Q: The target is a YezG family immunity protein from Oceanospirillales.

Target sequence: MDKTIDEVYASIGQQIAGAIKDYWSEAWLFVEFFEDAANFKGEYDSDSERKHYEVPDDVFDDFDVLYEITTEGGSNRWNRAKFTLYPDGKFNIDFQWDQALADEIAANS

Starting minibinder: MSERERRLIRRLRKLLGVTGVMIEVRVRGEDGEVLRIVPFSSDLSLSVVVKVLEEALRAAREMSGRASFIIRVDGETFRLTLEELQRVLRELQQ

All structures and outcomes here are computed predictions rather than measurements, and real binding may differ.

Is F40P+K51R in the binder likely to hurt the interaction?

A: Yes, it likely does, and the model cannot place this mutant reliably. The binder's loop residue F40 lies against target F33 and D36 to A38, with a backbone hydrogen bond to D36, while its helix residue K51 pairs with target E35. Proline lacks a backbone NH and may break that bond, though either mutation could be responsible.

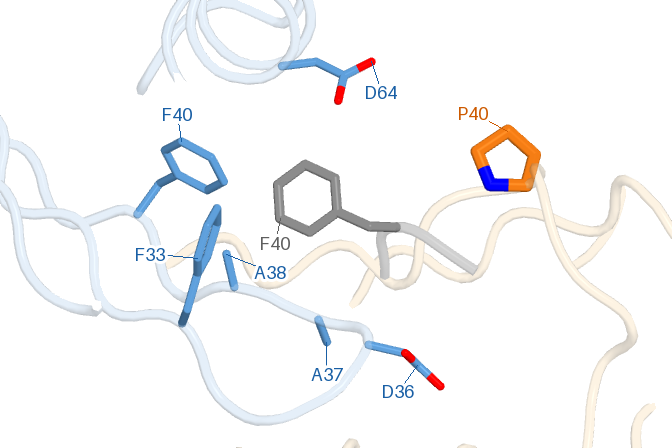
F40P is overlaid on the earlier pose near target F33 and D36 to A38, with the old side chain gray, the new one orange and target residues blue. Each close-up shows one of several predicted models, with close polar atoms joined by dashes; the text counts only contacts that most of the models share.

Q: How does predicted affinity change with E24F?

A: It falls sharply, leaving no dependable pose. E24, on the binder's first strand, sits near target D57. Removing a like charge might seem helpful, so the contacts do not explain the loss.

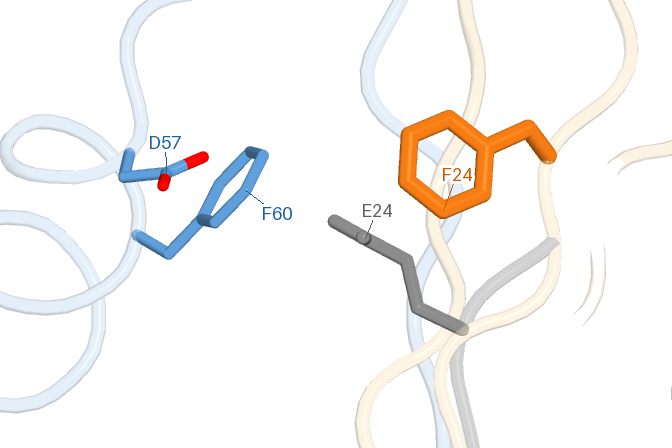
E24F is overlaid on the earlier pose beside target D57 and F60.

Q: Is it true that E33K would leave predicted binding unaffected?

A: No, binding is expected to drop, and the pose becomes uncertain. E33, on the binder's second strand, rests against target E54. Lysine should complement that acid, so this pairing alone cannot account for the result.

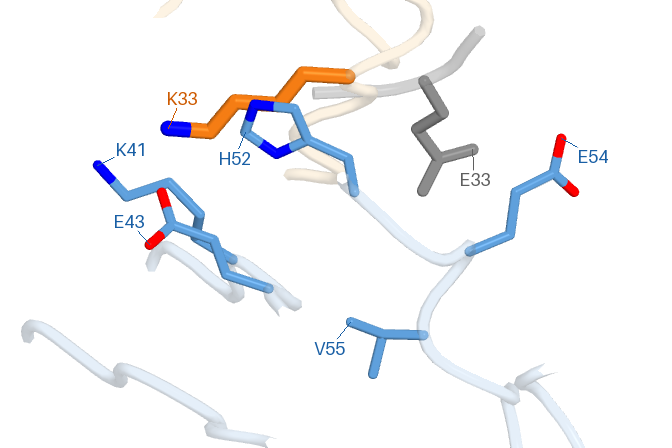
E33K is overlaid on the earlier pose near target K41, H52 and E54.

Q: Would I37L+R58W strengthen the modelled grip?

A: No, the modelled grip weakens greatly, with no settled placement. The binder's strand residue I37 touches target F34, while its helix residue R58 only grazes target E32 and N39. Altered shape or added bulk may spoil the fit.

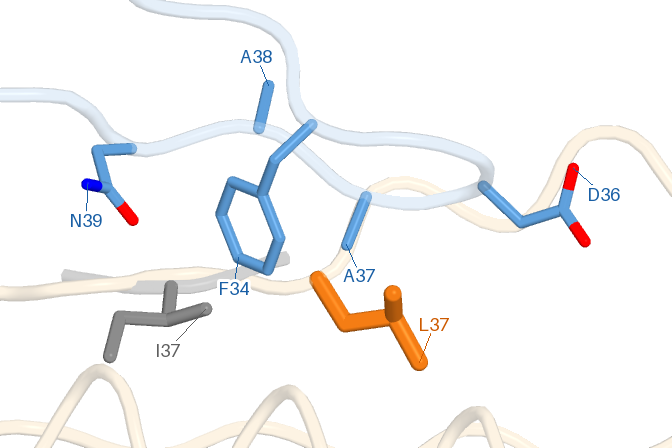
I37L is overlaid on the earlier pose near target F34 and N39.

Q: Is I37L+V52Y likely to harm the interaction?

A: Yes, severe harm is predicted, and the new contacts are uncertain. V52, on the binder's second helix, just brushes target F34 and A37. Tyrosine may crowd that space, but I37L could also contribute.

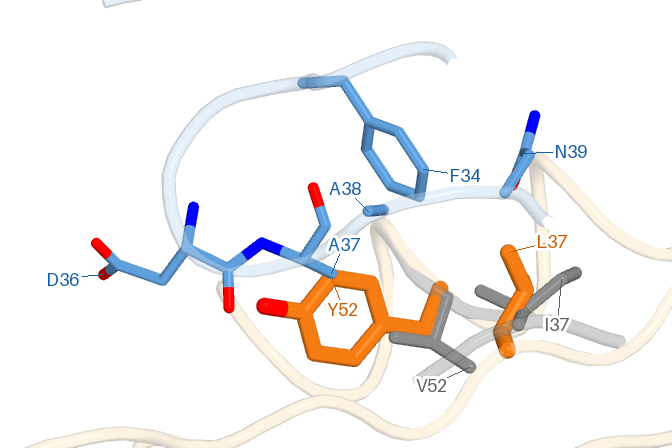
I37L+V52Y is overlaid on the earlier pose near target F34 and A37.

Q: Describe the change in predicted affinity from S41Y.

A: Predicted affinity falls, and no clear pose emerges. The binder's loop residue S41 sits against target D36, their backbones hydrogen bonded. A large ring may not suit so close an approach.

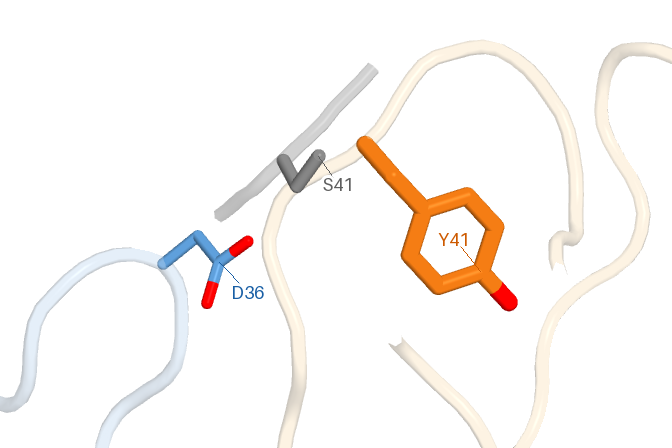
S41Y is shown with target D36.

Q: Would E33K+R58I leave predicted binding unchanged?

A: No, predicted binding drops and the placement is unreliable, as with E33K alone. Removing binder R58's marginal contacts with target E32 and N39 offers no evident rescue.

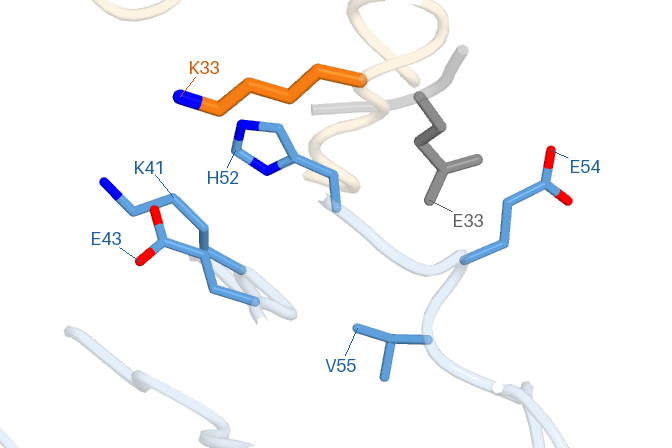
E33K is overlaid on the earlier pose near target K41, E43 and E54.

Q: Would E55D tighten the predicted grip?

A: No, the predicted grip is far weaker, without a trustworthy pose. The binder's helix residue E55 leans on target F34 and hydrogen bonds to N39, close to the target's acidic E32. Aspartate keeps the charge but probably lacks the reach for those contacts.

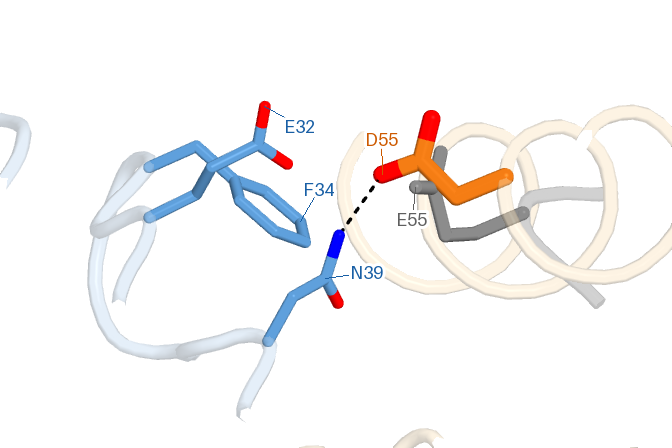
E55D is shown with target E32, F34 and N39.

Q: Is E24K+L35D likely to hurt the interaction?

A: Yes, it likely hurts a great deal, and the pose is unresolved. Binder L35, on the second strand, lies against target N39 and K41, where a partly buried aspartate could be costly. Binder K24 might have paired with target D57, but its own effect cannot be separated.

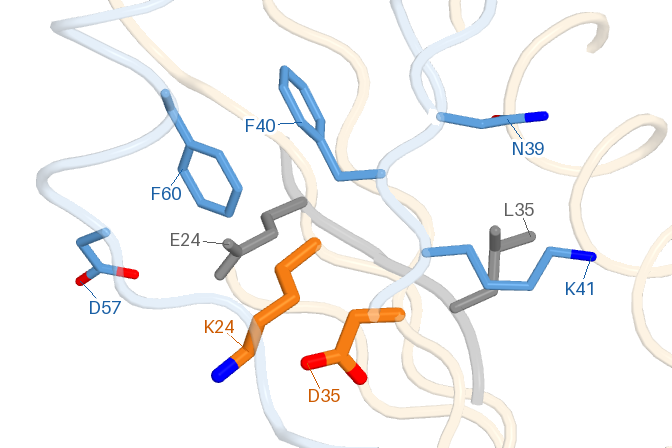
E24K+L35D is overlaid on the earlier pose near target N39, K41 and D57.

Q: What happens to predicted affinity with R28H+V38P?

A: It falls steeply, with no convincing placement. Binder R28 forms a salt bridge with target E54, while binder V38 pairs its backbone with target A38 and touches target F40 and F60. Histidine probably gives up the bridge, and proline may disrupt the strand pairing.

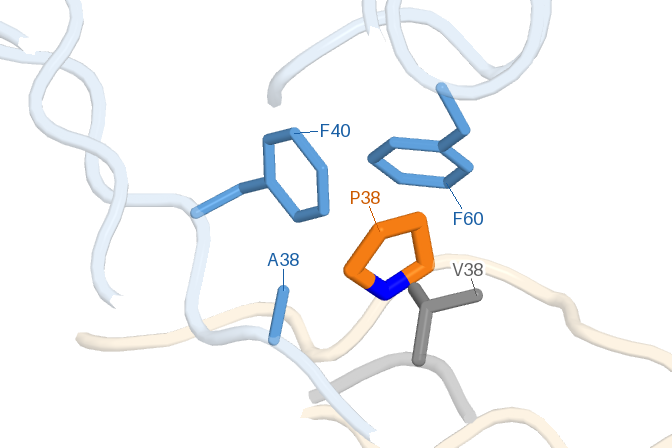
V38P is overlaid on the earlier pose near target A38, F40 and F60.

Q: Is it true that I37H makes no difference to predicted binding?

A: No, a large drop is predicted, and histidine's contacts remain unclear. Binder I37 offers target F34 a nonpolar surface, which a polar ring probably replaces poorly.

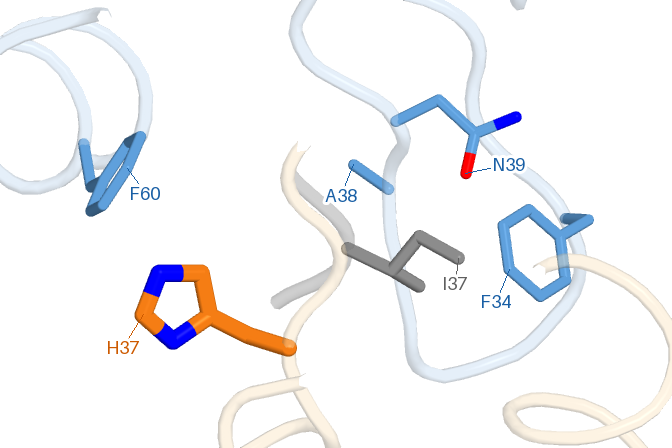
I37H is overlaid on the earlier pose near target F34, A38 and N39.

Q: Would V38Y strengthen the computed grip?

A: No, the computed grip weakens and the pose is doubtful. Binder V38 fits against target F40 and F60, and tyrosine may be too large to let the neighboring backbones meet.

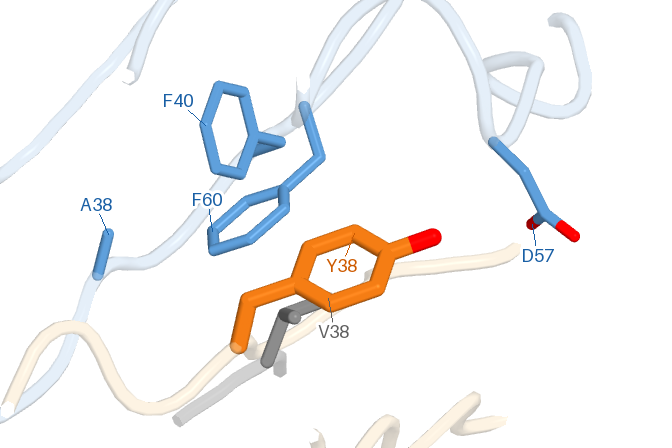
V38Y is shown with target A38, F40 and F60.

Q: Is I37L alone likely to hurt the interaction?

A: Yes, it likely does, again without a firm pose. Isoleucine's branching near the backbone may better suit the binder strand beside target F34. Both double mutants containing I37L fare worse still, suggesting that R58W and V52Y add harm in that setting.

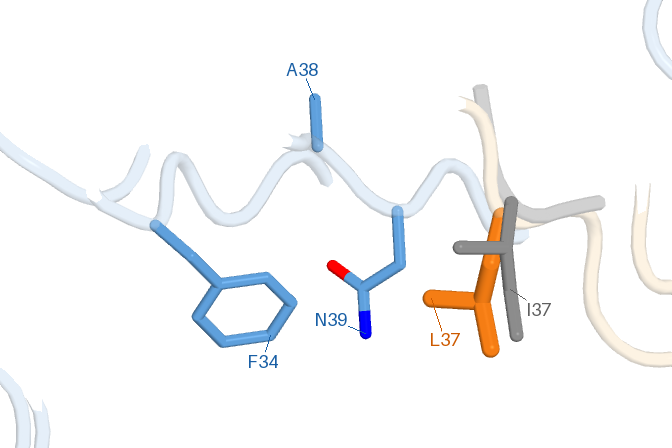
I37L is shown with target F34, A38 and N39.

Q: Describe what K51F does to predicted affinity.

A: Predicted affinity falls, and the placement is uncertain. Binder K51 touches target F34 and forms a salt bridge with target E35. Phenylalanine cannot keep that bridge, which may explain the loss.

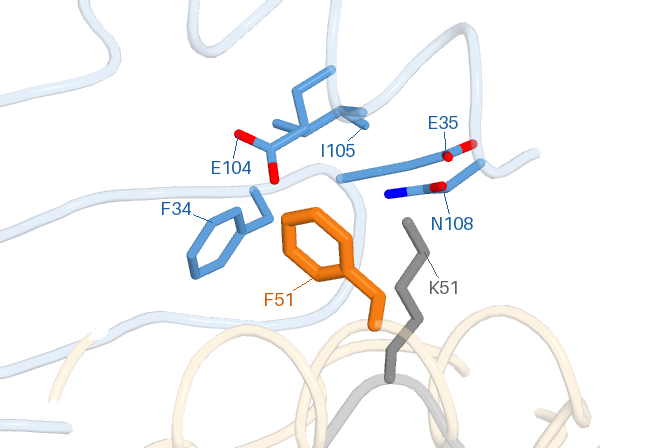
K51F is shown with target F34, E35 and N108.

Q: Would the binder mutation E54R leave predicted binding unaffected?

A: No, predicted binding rises greatly, and this mutant replaces the starting sequence as the best design so far. Binder E54, on the second helix, has no consistent target partner, whereas arginine reaches target N108 and hydrogen bonds to its backbone.

Elsewhere, binder R26 gains a salt bridge with target E54, and binder E33 leaves that acid to pair with target K41, while binder V34 loses contact with target H52. The new anchor and better charge pairing may both contribute.

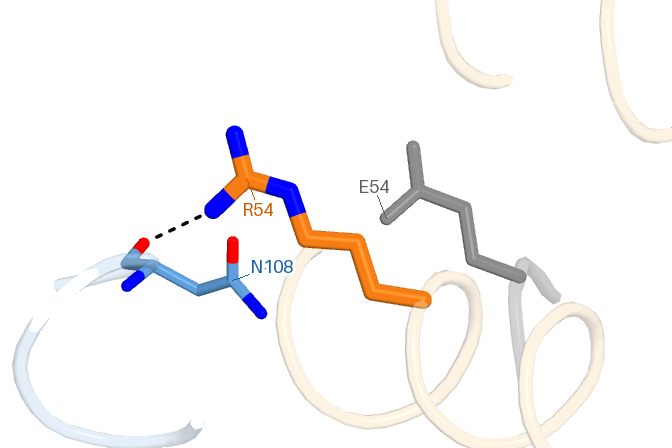
E54R is shown with target N108.

Q: With E54R kept, would E33R+K51D strengthen the modelled grip?

A: No, the modelled grip is much weaker, with no reliable pose. In the best design so far, binder E33 pairs with target K41, and binder K51 with target E35 and D36. Reversing both charges probably turns attraction into repulsion.

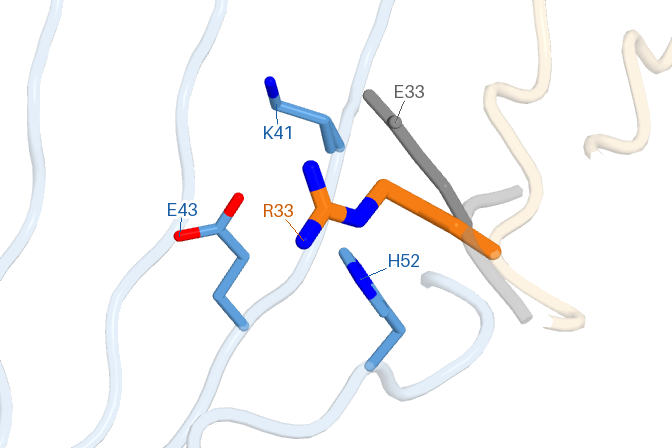
E33R is overlaid on the earlier pose near target K41, E43 and H52.

Q: Is adding F40R+E55V to the E54R design likely to hurt the interaction?

A: No, it is predicted to help, and both mutations are kept. Binder R40 retains the backbone bond to target D36 and contacts with F33, A37 and A38. It gives up target F40, F60 and D64 but adds a hydrogen bond to the backbone of target F34.

Binder V55 still touches target F34, shedding both the hydrogen bond to N39 and the like charge near E32. Binder I37 and K51 lose contact with target F34, binder V48 and K51 settle against target D36, and binder R36 against target V55. The new bond or reduced repulsion could explain the gain, but neither mutation is tested alone.

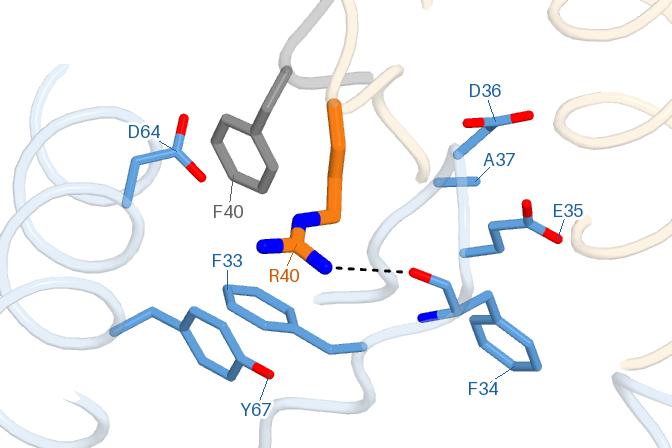
F40R is shown with target F33 to A37, D64 and Y67.

Q: Which design is best overall?

A: The one carrying F40R+E54R+E55V, which is predicted to bind far better than the start and has a confidently modelled interface.

Final sequence: MSERERRLIRRLRKLLGVTGVMIEVRVRGEDGEVLRIVPRSSDLSLSVVVKVLRVALRAAREMSGRASFIIRVDGETFRLTLEELQRVLRELQQ

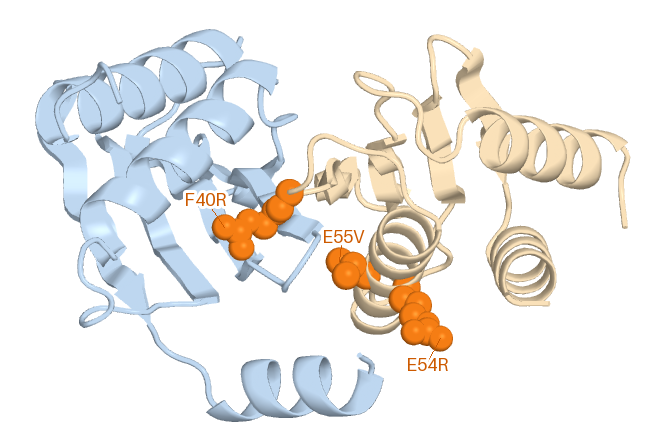
The whole final complex shows the target in pale blue and the binder in pale orange, with the side chains from F40R+E54R+E55V as orange spheres.

Q: What does this target want from a binder?

A: The predictions favor a strand and loop whose backbone at binder positions 36, 38 and 40 pairs with target F40, A38 and D36. Along that stretch they favor nonpolar L35, I37 and V38, with binder R36 reaching target D57. Around it, charges are complementary: binder R26 and R28 meet target E54, binder E33 meets target K41, and binder R58 meets target E32 and E104.

The clearest single gain is arginine at binder position 54, reaching target N108, while arginine at 40 and valine at 55 are favored as a pair. The predictions disfavor aromatic replacements at binder positions 24, 38, 41 and 51, leucine or histidine at 37, a positive charge at 33 and aspartate at 55. Proline at 38 or 40 and aspartate at 35 or 51 also look unfavorable, though that evidence comes only from double mutants.